# Mutating a minibinder against a DUF386 family protein

The binder covered a patch of β-strands and neighbouring loops on a DUF386 family protein from Eubacteriales, a surface mixing aromatic, aliphatic and charged side chains. The 68-residue minibinder met it mainly with its first helix, third strand and C-terminal tail.

Target sequence, possibly a single domain: MIYSKMKYIETYRGIHPNLDKAIDFLLETDLKTLSLGRNEVDGDKVFINRFNYQTIPIEEGAFEAHEKYLDIHLLISGKERIAISDMSCMTIKSKDTIKDGIDCEGPIDQLIFMEPGDVLIAFPHDAHMVKLESSGICEVEKVVVKVLWK

Starting binder: GKEEEERRERQKEEFTEYLEQLYKENKITEEEKEELYKAMEEDDVDFETPDGDRLYFRGNRLFIDLRQ

Here is the predicted structure of the unmutated complex.
């Protein structure tokens, strides 16, 4: 995983062409102007979901992963924690190849604090447990960039 | 206050646009869309799409919770 700041996101150009497209779009775009739901940048190669939720207790969290897409996690508002663990340490519970989703269980290796201005890039080897409360229940306005990796 | 009313009106506009997107994508029927419009006016939305995304009210706020 890459945990960084939006102001440094250009550092991560040169890894993959679709990631470059995502980075360039993020540098050009005010996230508050995105529509709720799906926003296309380059068809299915690069698209962005904008949505919102209340955070949950860590005990209610569930790990997920993706086989084809990497995620770029960004917050418009609020705060949360995201747990990250290597997929080699996880037990796979189910897969949905149509939605590119893996449900899995395992230990928490890292617990990452997220607020506006932070960036978390989760690759297919990064199991992630999202929506976790930091200091109580909080409303989060979320952006996830989906980047076709494989 | 006036700021809260403006935020709520903006939220309704965004939700309306999202429902139209779901309808265009065949994730909801026209009947479901009309029911969700009515539910929004009553602060009583609780709906799950075929993809498992959840739309719900908690307090005076509408949440659209997508699988990440």
């Amino acid at each position: 995983m890459i945990y960084s700041k939006m102001k440094y996101i250009e550092t991560y150009r040169g890894i993959h062409p679709n990631l470059d497209k995502a980075i360039d779009f993020l540098l050009e775009t005010d996230l508050k102007t995105l529509s709720l739901g799906r926003n296309e940048v380059d068809g299915d190669k690069v698209f962005i979901n904008r949505f919102n939720y209340q955070t949950i207790p860590i005990e209610e969290g569930a790990f997920e992963a993706h086989e084809k897409y990497l995620d770029i996690h960004l917050l418009i508002s609020g705060k949360e924690r995201i747990a990250i663990s290597d997929m080699s340490c996880m037990t796979i519970k189910s897969k949905d190849t149509i939605k590119d989703g893996i449900d899995c269980e395992g230990p928490i290796d890292q617990l990452i604090f997220m607020e506006p201005g932070d960036v978390l890039i989760a690759f297919p080897h990064d199991a992630h447990m999202v929506k976790l409360e930091s200091s109580g229940i909080c409303e989060v306005e979320k952006v996830v960039v989906k980047v076709l990796w494989k | 206050g006036k700021e809260e009313e403006e935020r709520r009106e903006r939220q309704k506009e965004e939700f309306t646009e999202y429902l139209e997107q779901l309808y265009k994508e065949n994730k909801i029927t026209e009947e479901e869309k009309e029911e969700l419009y009515k539910a929004m006016e009553e602060d009583d939305v609780d709906f799950e799409t075929p993809d498992g995304d959840r739309l719900y009210f908690r307090g005076n706020r509408l949440f659209i919770d997508l699988r990440q």

All structures were computer models, and every outcome was a prediction obtained by scoring their interfaces, with nothing measured. Each round mutated the working design, the best so far, and was compared with it.

## Round 1: F15I and D65M

This pair was far inferior to the starting design by the score. Binder F15, in the first helix, had only grazed target L36, while D65, in the third strand, had rested on target Y53 and formed a salt bridge with K131. Methionine cannot supply that charge, a plausible cost, but the mutant had no reliable pose and neither mutation was tested alone.

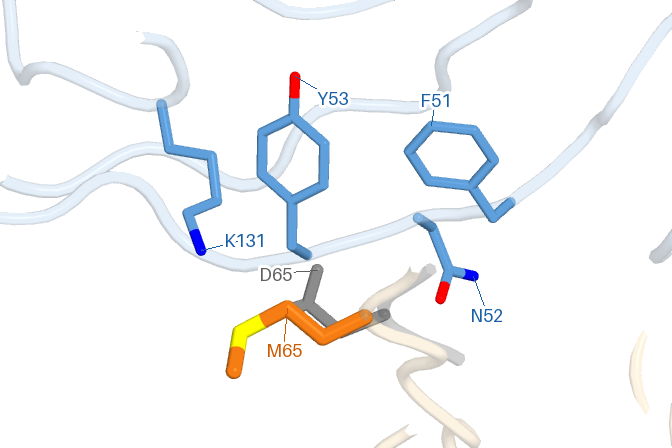
D65M near target F51, N52, Y53 and K131, with the old side chain gray, the new one orange and target residues blue. In every panel, a dashed line is a polar contact in that particular model; only those that persist from model to model count as bonds in the text.

## Round 2: F15S and Q68L

The score judged this combination inferior. Terminal Q68 had lain against target F51, V130 and V144 while hydrogen-bonding to Y53, H73 and K142. Leucine lacks the amide for those bonds, although serine at 15 might also have weakened the helix's packing. The binder's placement was too uncertain to tell.

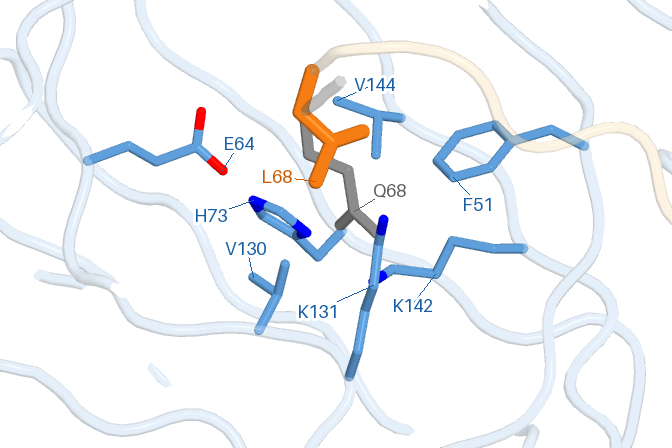
Q68L near target F51, H73, V130, K142 and V144.

## Round 3: E14L

E14L was inferior by the score. In the first helix, glutamate had touched target L36 and paired with R50. Leucine kept only the nonpolar contact, suggesting that the salt bridge mattered. Binder Q68 also lost its backbone hydrogen bond to target K146.

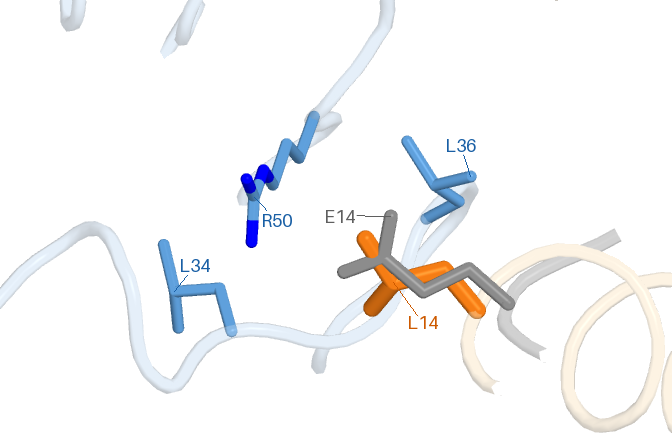
E14L near target L34, L36 and R50.

## Round 4: Y18M and Q21D

Together, these helix mutations scored as inferior. Binder Y18 had covered target L36 and G37, and Q21 had hydrogen-bonded to the backbone of R38. Losing the broad ring or the amide could have hurt, but no dependable pose emerged to show which.

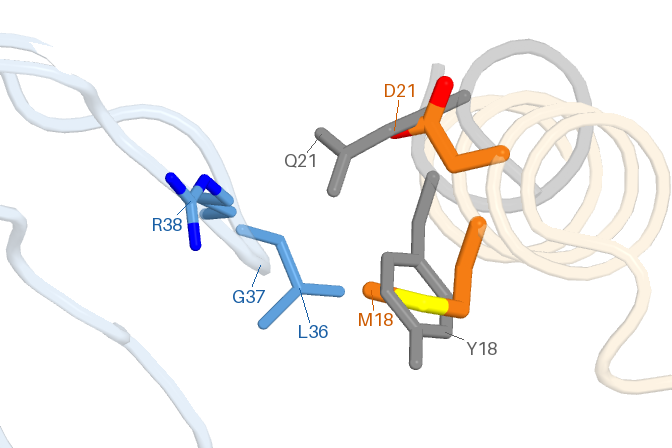
Y18M and Q21D near target L36, G37 and R38.

## Round 5: E14D and Q21V

This pair also received an inferior score. Aspartate kept the charge of binder E14 but shortened its reach toward target R50, and valine had no polar group to offer the R38 backbone. With the pose unresolved, both explanations remained tentative.

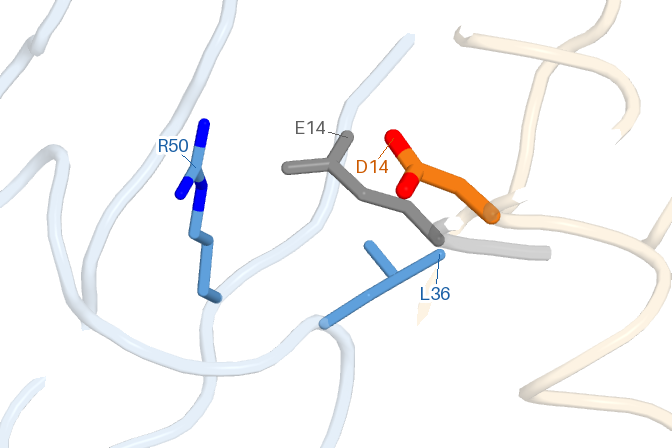
E14D near target L36 and R50.

## Round 6: Q21K and L62M

The result was comparable to the working design by the score. Lysine, another long hydrogen-bond donor, preserved the bond to the backbone of target R38 and added packing there. Binder position 62 bonded to target N52 through its main chain, which methionine did equally well. Neither mutation was kept.

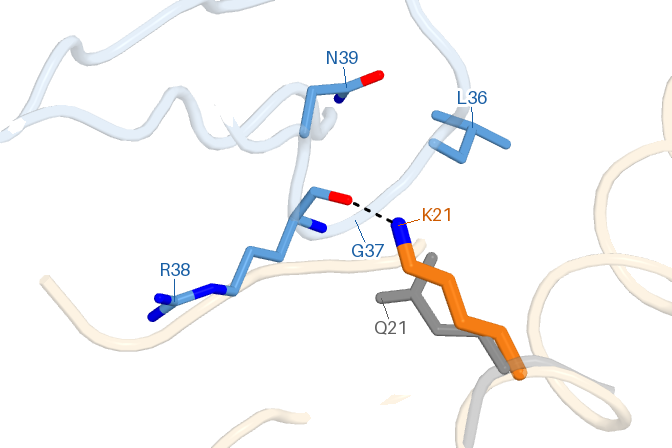
Q21K near target L36, G37, R38 and N39.

## Round 7: P50T

P50T left the score essentially level. The backbone of this binder loop had hydrogen-bonded to target K99, whereas threonine merely brushed it. That bond seemed dispensable, and the working design retained proline.

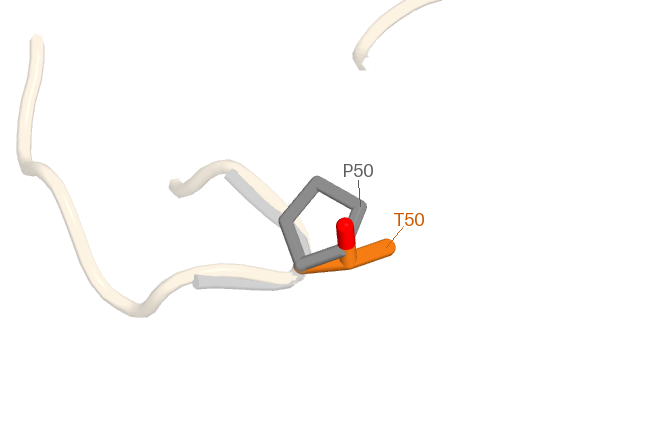
P50T, with no target residue close enough to be drawn.

## Round 8: L66M

L66M was superior by the score and entered the working design. Both residues, in the binder's tail, packed against target N49 and F51. The unchanged partners did not explain the gain, though methionine may have fitted this surface more comfortably than leucine.

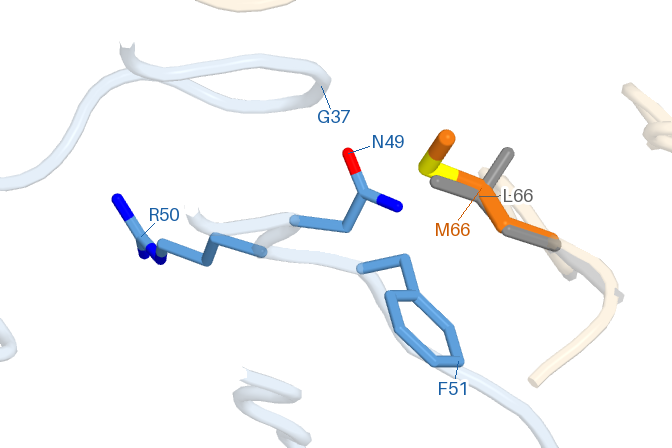
L66M near target G37, N49, R50 and F51.

## Round 9: E14V

Valine at 14 proved inferior by the score. Like leucine earlier, it touched target L36 but could not pair with R50, strengthening the case for an acid here. Binder Y18 also lost contact with L36, while D51 gained contact with target K99.

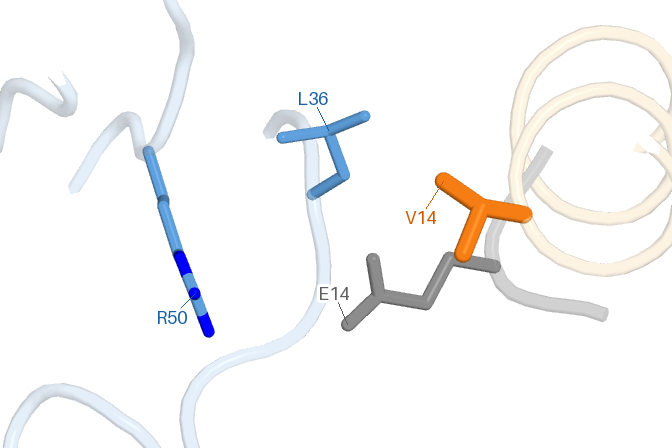
E14V near target L36 and R50.

## Round 10: D51S

The score rated D51S inferior. Both aspartate and serine in this binder loop made only marginal contact with target K99, so the contacts offered no explanation. Longer-range attraction to the lysine may have been lost.

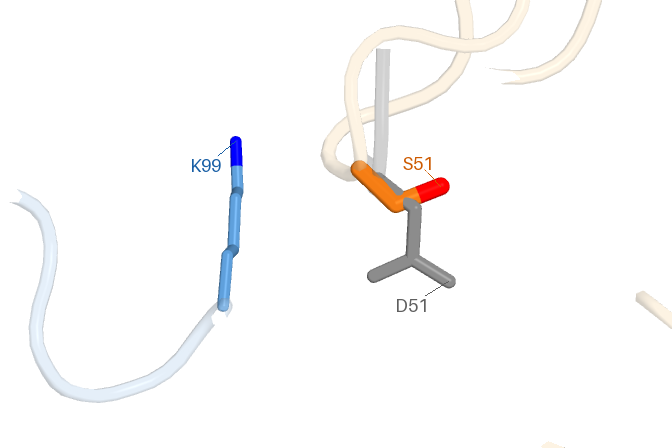
D51S near target K99.

## Round 11: Q68F

Q68F gave an inferior score. The ring still packed on target F51, H73, V130 and V144, but the side-chain hydrogen bonds to Y53, H73 and K142 disappeared, as did the backbone bond to K146. Nonpolar packing apparently could not replace the amide in this partly polar pocket.

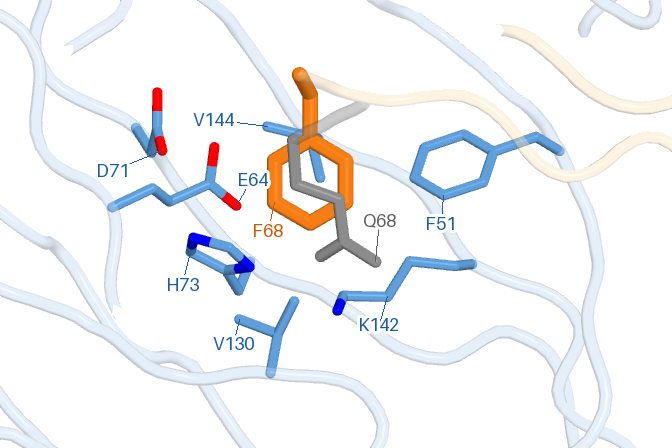
Q68F near target F51, H73, V130, K142 and V144.

## Round 12: G52W and M66W

The double tryptophan mutant was far inferior by the score. Binder G52, in the second strand, had scarcely reached target K99, and M66 had fitted against N49 and F51. A bulky ring could have crowded the fold or the interface, but no trustworthy pose was found and the two effects could not be separated.

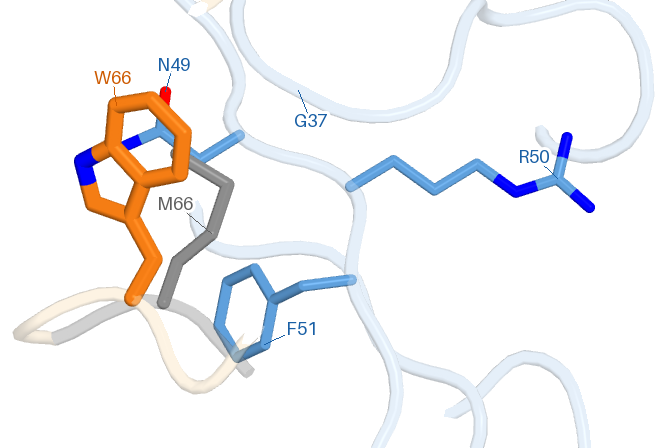
M66W near target G37, N49, R50 and F51.

## Round 13: F57T and Q68N

This pair scored as superior, and both mutations were carried forward. Binder position 57, in the second strand, had no persistent target contact before or after. The shorter amide at 68 exchanged hydrogen bonds with target Y53, H73 and K142 for one with N49, while retaining F51 and V144 packing and backbone bonds to H66 and K146.

The backbones of binder D51 and M66 also gained bonds to target K99 and K131, respectively. This round could not assign the benefit to either mutation.

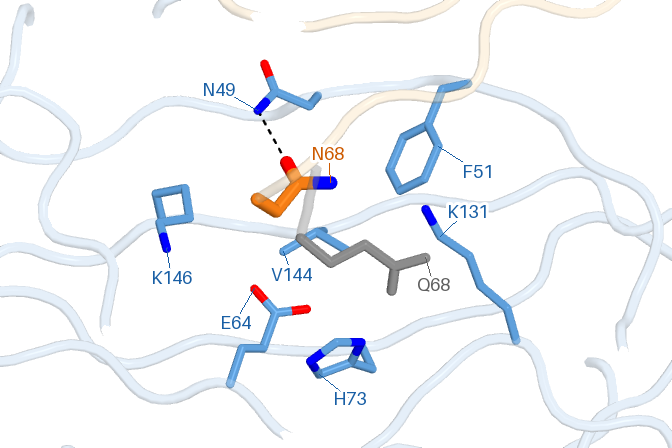
Q68N near target N49, F51, V144 and K146.

## Round 14: I64V

By the score, I64V was superior, and it joined the working design. Valine preserved the third strand's packing on target L36 and its backbone hydrogen bonds with N52, while binder E14 lost contact with L36. No new contact accounted for the gain; a smaller β-branched residue may simply have let the strand settle better.

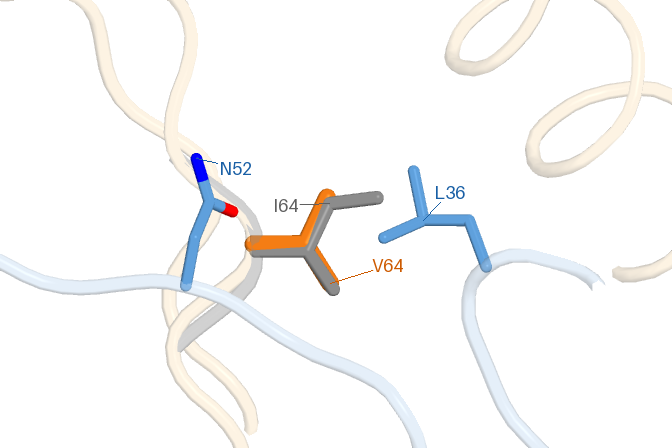
I64V near target L36 and N52.

## Round 15: L62Y and N68L

These mutations together were inferior by the score. Tyrosine kept the backbone bond to target N52. Leucine packed on target N49, F51 and V144 but lost the hydrogen bonds to N49 and K146. Elsewhere, binder M66 left target G37, and Y56 gained a bond to the backbone of target Q54. The result fitted a preference for an amide at 68, though tyrosine could have contributed.

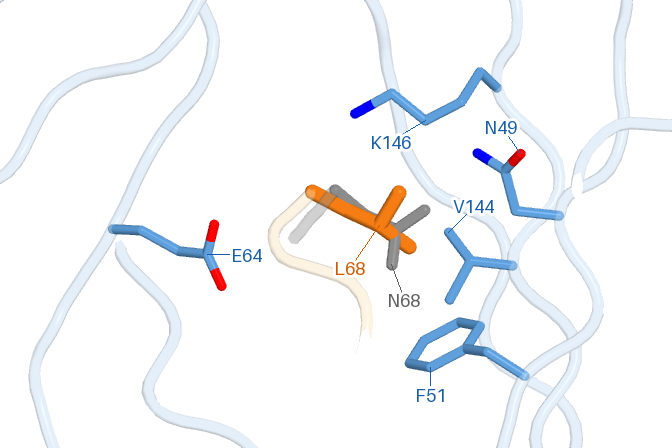
N68L near target N49, F51, V144 and K146.

## Round 16: N68Q

Restoring glutamine produced an equivalent score. It recovered the bonds to target Y53, H73 and K142, giving up the one to N49, while binder M66 lost its backbone bond to K131. Either amide seemed to serve, so asparagine alone probably did not explain round 13. The working design kept N68.

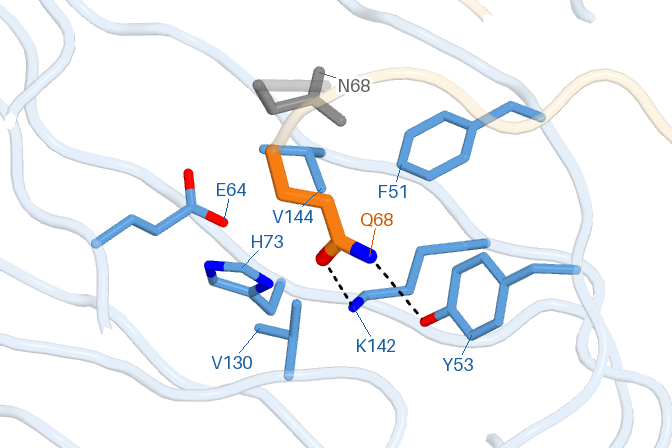
N68Q near target F51, Y53, H73 and K142.

## Round 17: M66I

M66I was on a par with the working design by the score and was not adopted. Isoleucine kept the packing on target G37, N49 and F51. Backbone bonds from binder 66 to target K131 and from N68 to target H66 vanished, while binder Y56 gained one to the target Q54 backbone. Methionine's sulfur and unbranched shape thus appeared unnecessary.

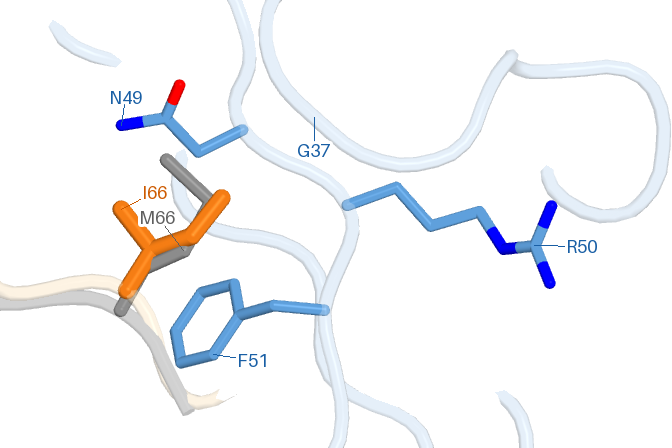
M66I near target G37, N49, R50 and F51.

## Round 18: T16A

The score hardly registered T16A. Neither residue at this binder helix position made lasting contact with the target, consistent with the neutral result. Threonine stayed.

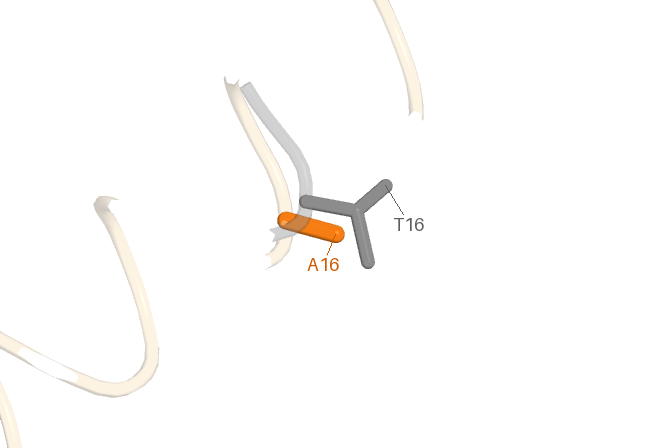
T16A, with no target residue near enough to be shown.

## Round 19: E17K and N68Q

This combination roughly tied with the working design by the score and was set aside. Binder position 17 stayed clear of the target with either charge. Glutamine again bonded to target Y53, H73 and K142 instead of N49, and binder M66 again lost its bond to K131, echoing round 16.

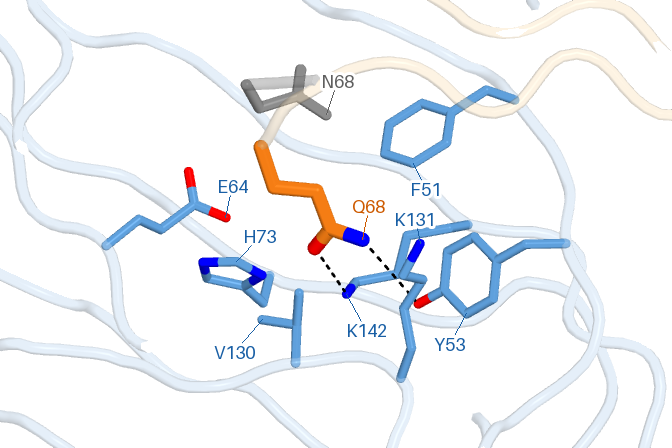
N68Q near target F51, Y53, H73, K131 and K142.

## The design with F57T, I64V, L66M and Q68N

The best design was the one reached in round 14. It was far superior to the start by the score, and its interface was predicted with confidence.

Final binder: GKEEEERRERQKEEFTEYLEQLYKENKITEEEKEELYKAMEEDDVDFETPDGDRLYTRGNRLFVDMRN

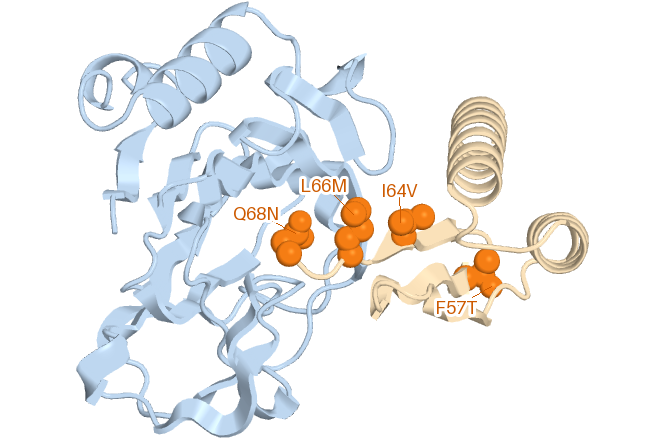
The final complex, with the target pale blue, the binder pale orange and side chains differing from the start as orange spheres.

## What the predictions favored

The modelled interface centred on the binder's third strand and tail. Backbone bonds from positions 62 and 64 held target N52, and F63 lay across N52, Y53, Q54 and E139. The predictions favored compact valine at 64 against target L36, methionine or isoleucine at 66 against G37, N49 and F51, and either asparagine or glutamine at 68, where packing and hydrogen bonding were both available.

Around this centre, they favored glutamate at 14 opposite target R50 and, less explicably, aspartate at 51 near target K99. Binder Y18 covered target L36 and G37, while binder R61, D65 and R67 paired with target E139, K131 and D103, respectively, although none of these four was tested alone.

The clearest changes to avoid for predicted binding were nonpolar replacements at 14 and 68. The largest losses came from F15I with D65M and from G52W with M66W, which counted against those combinations without identifying a single responsible residue.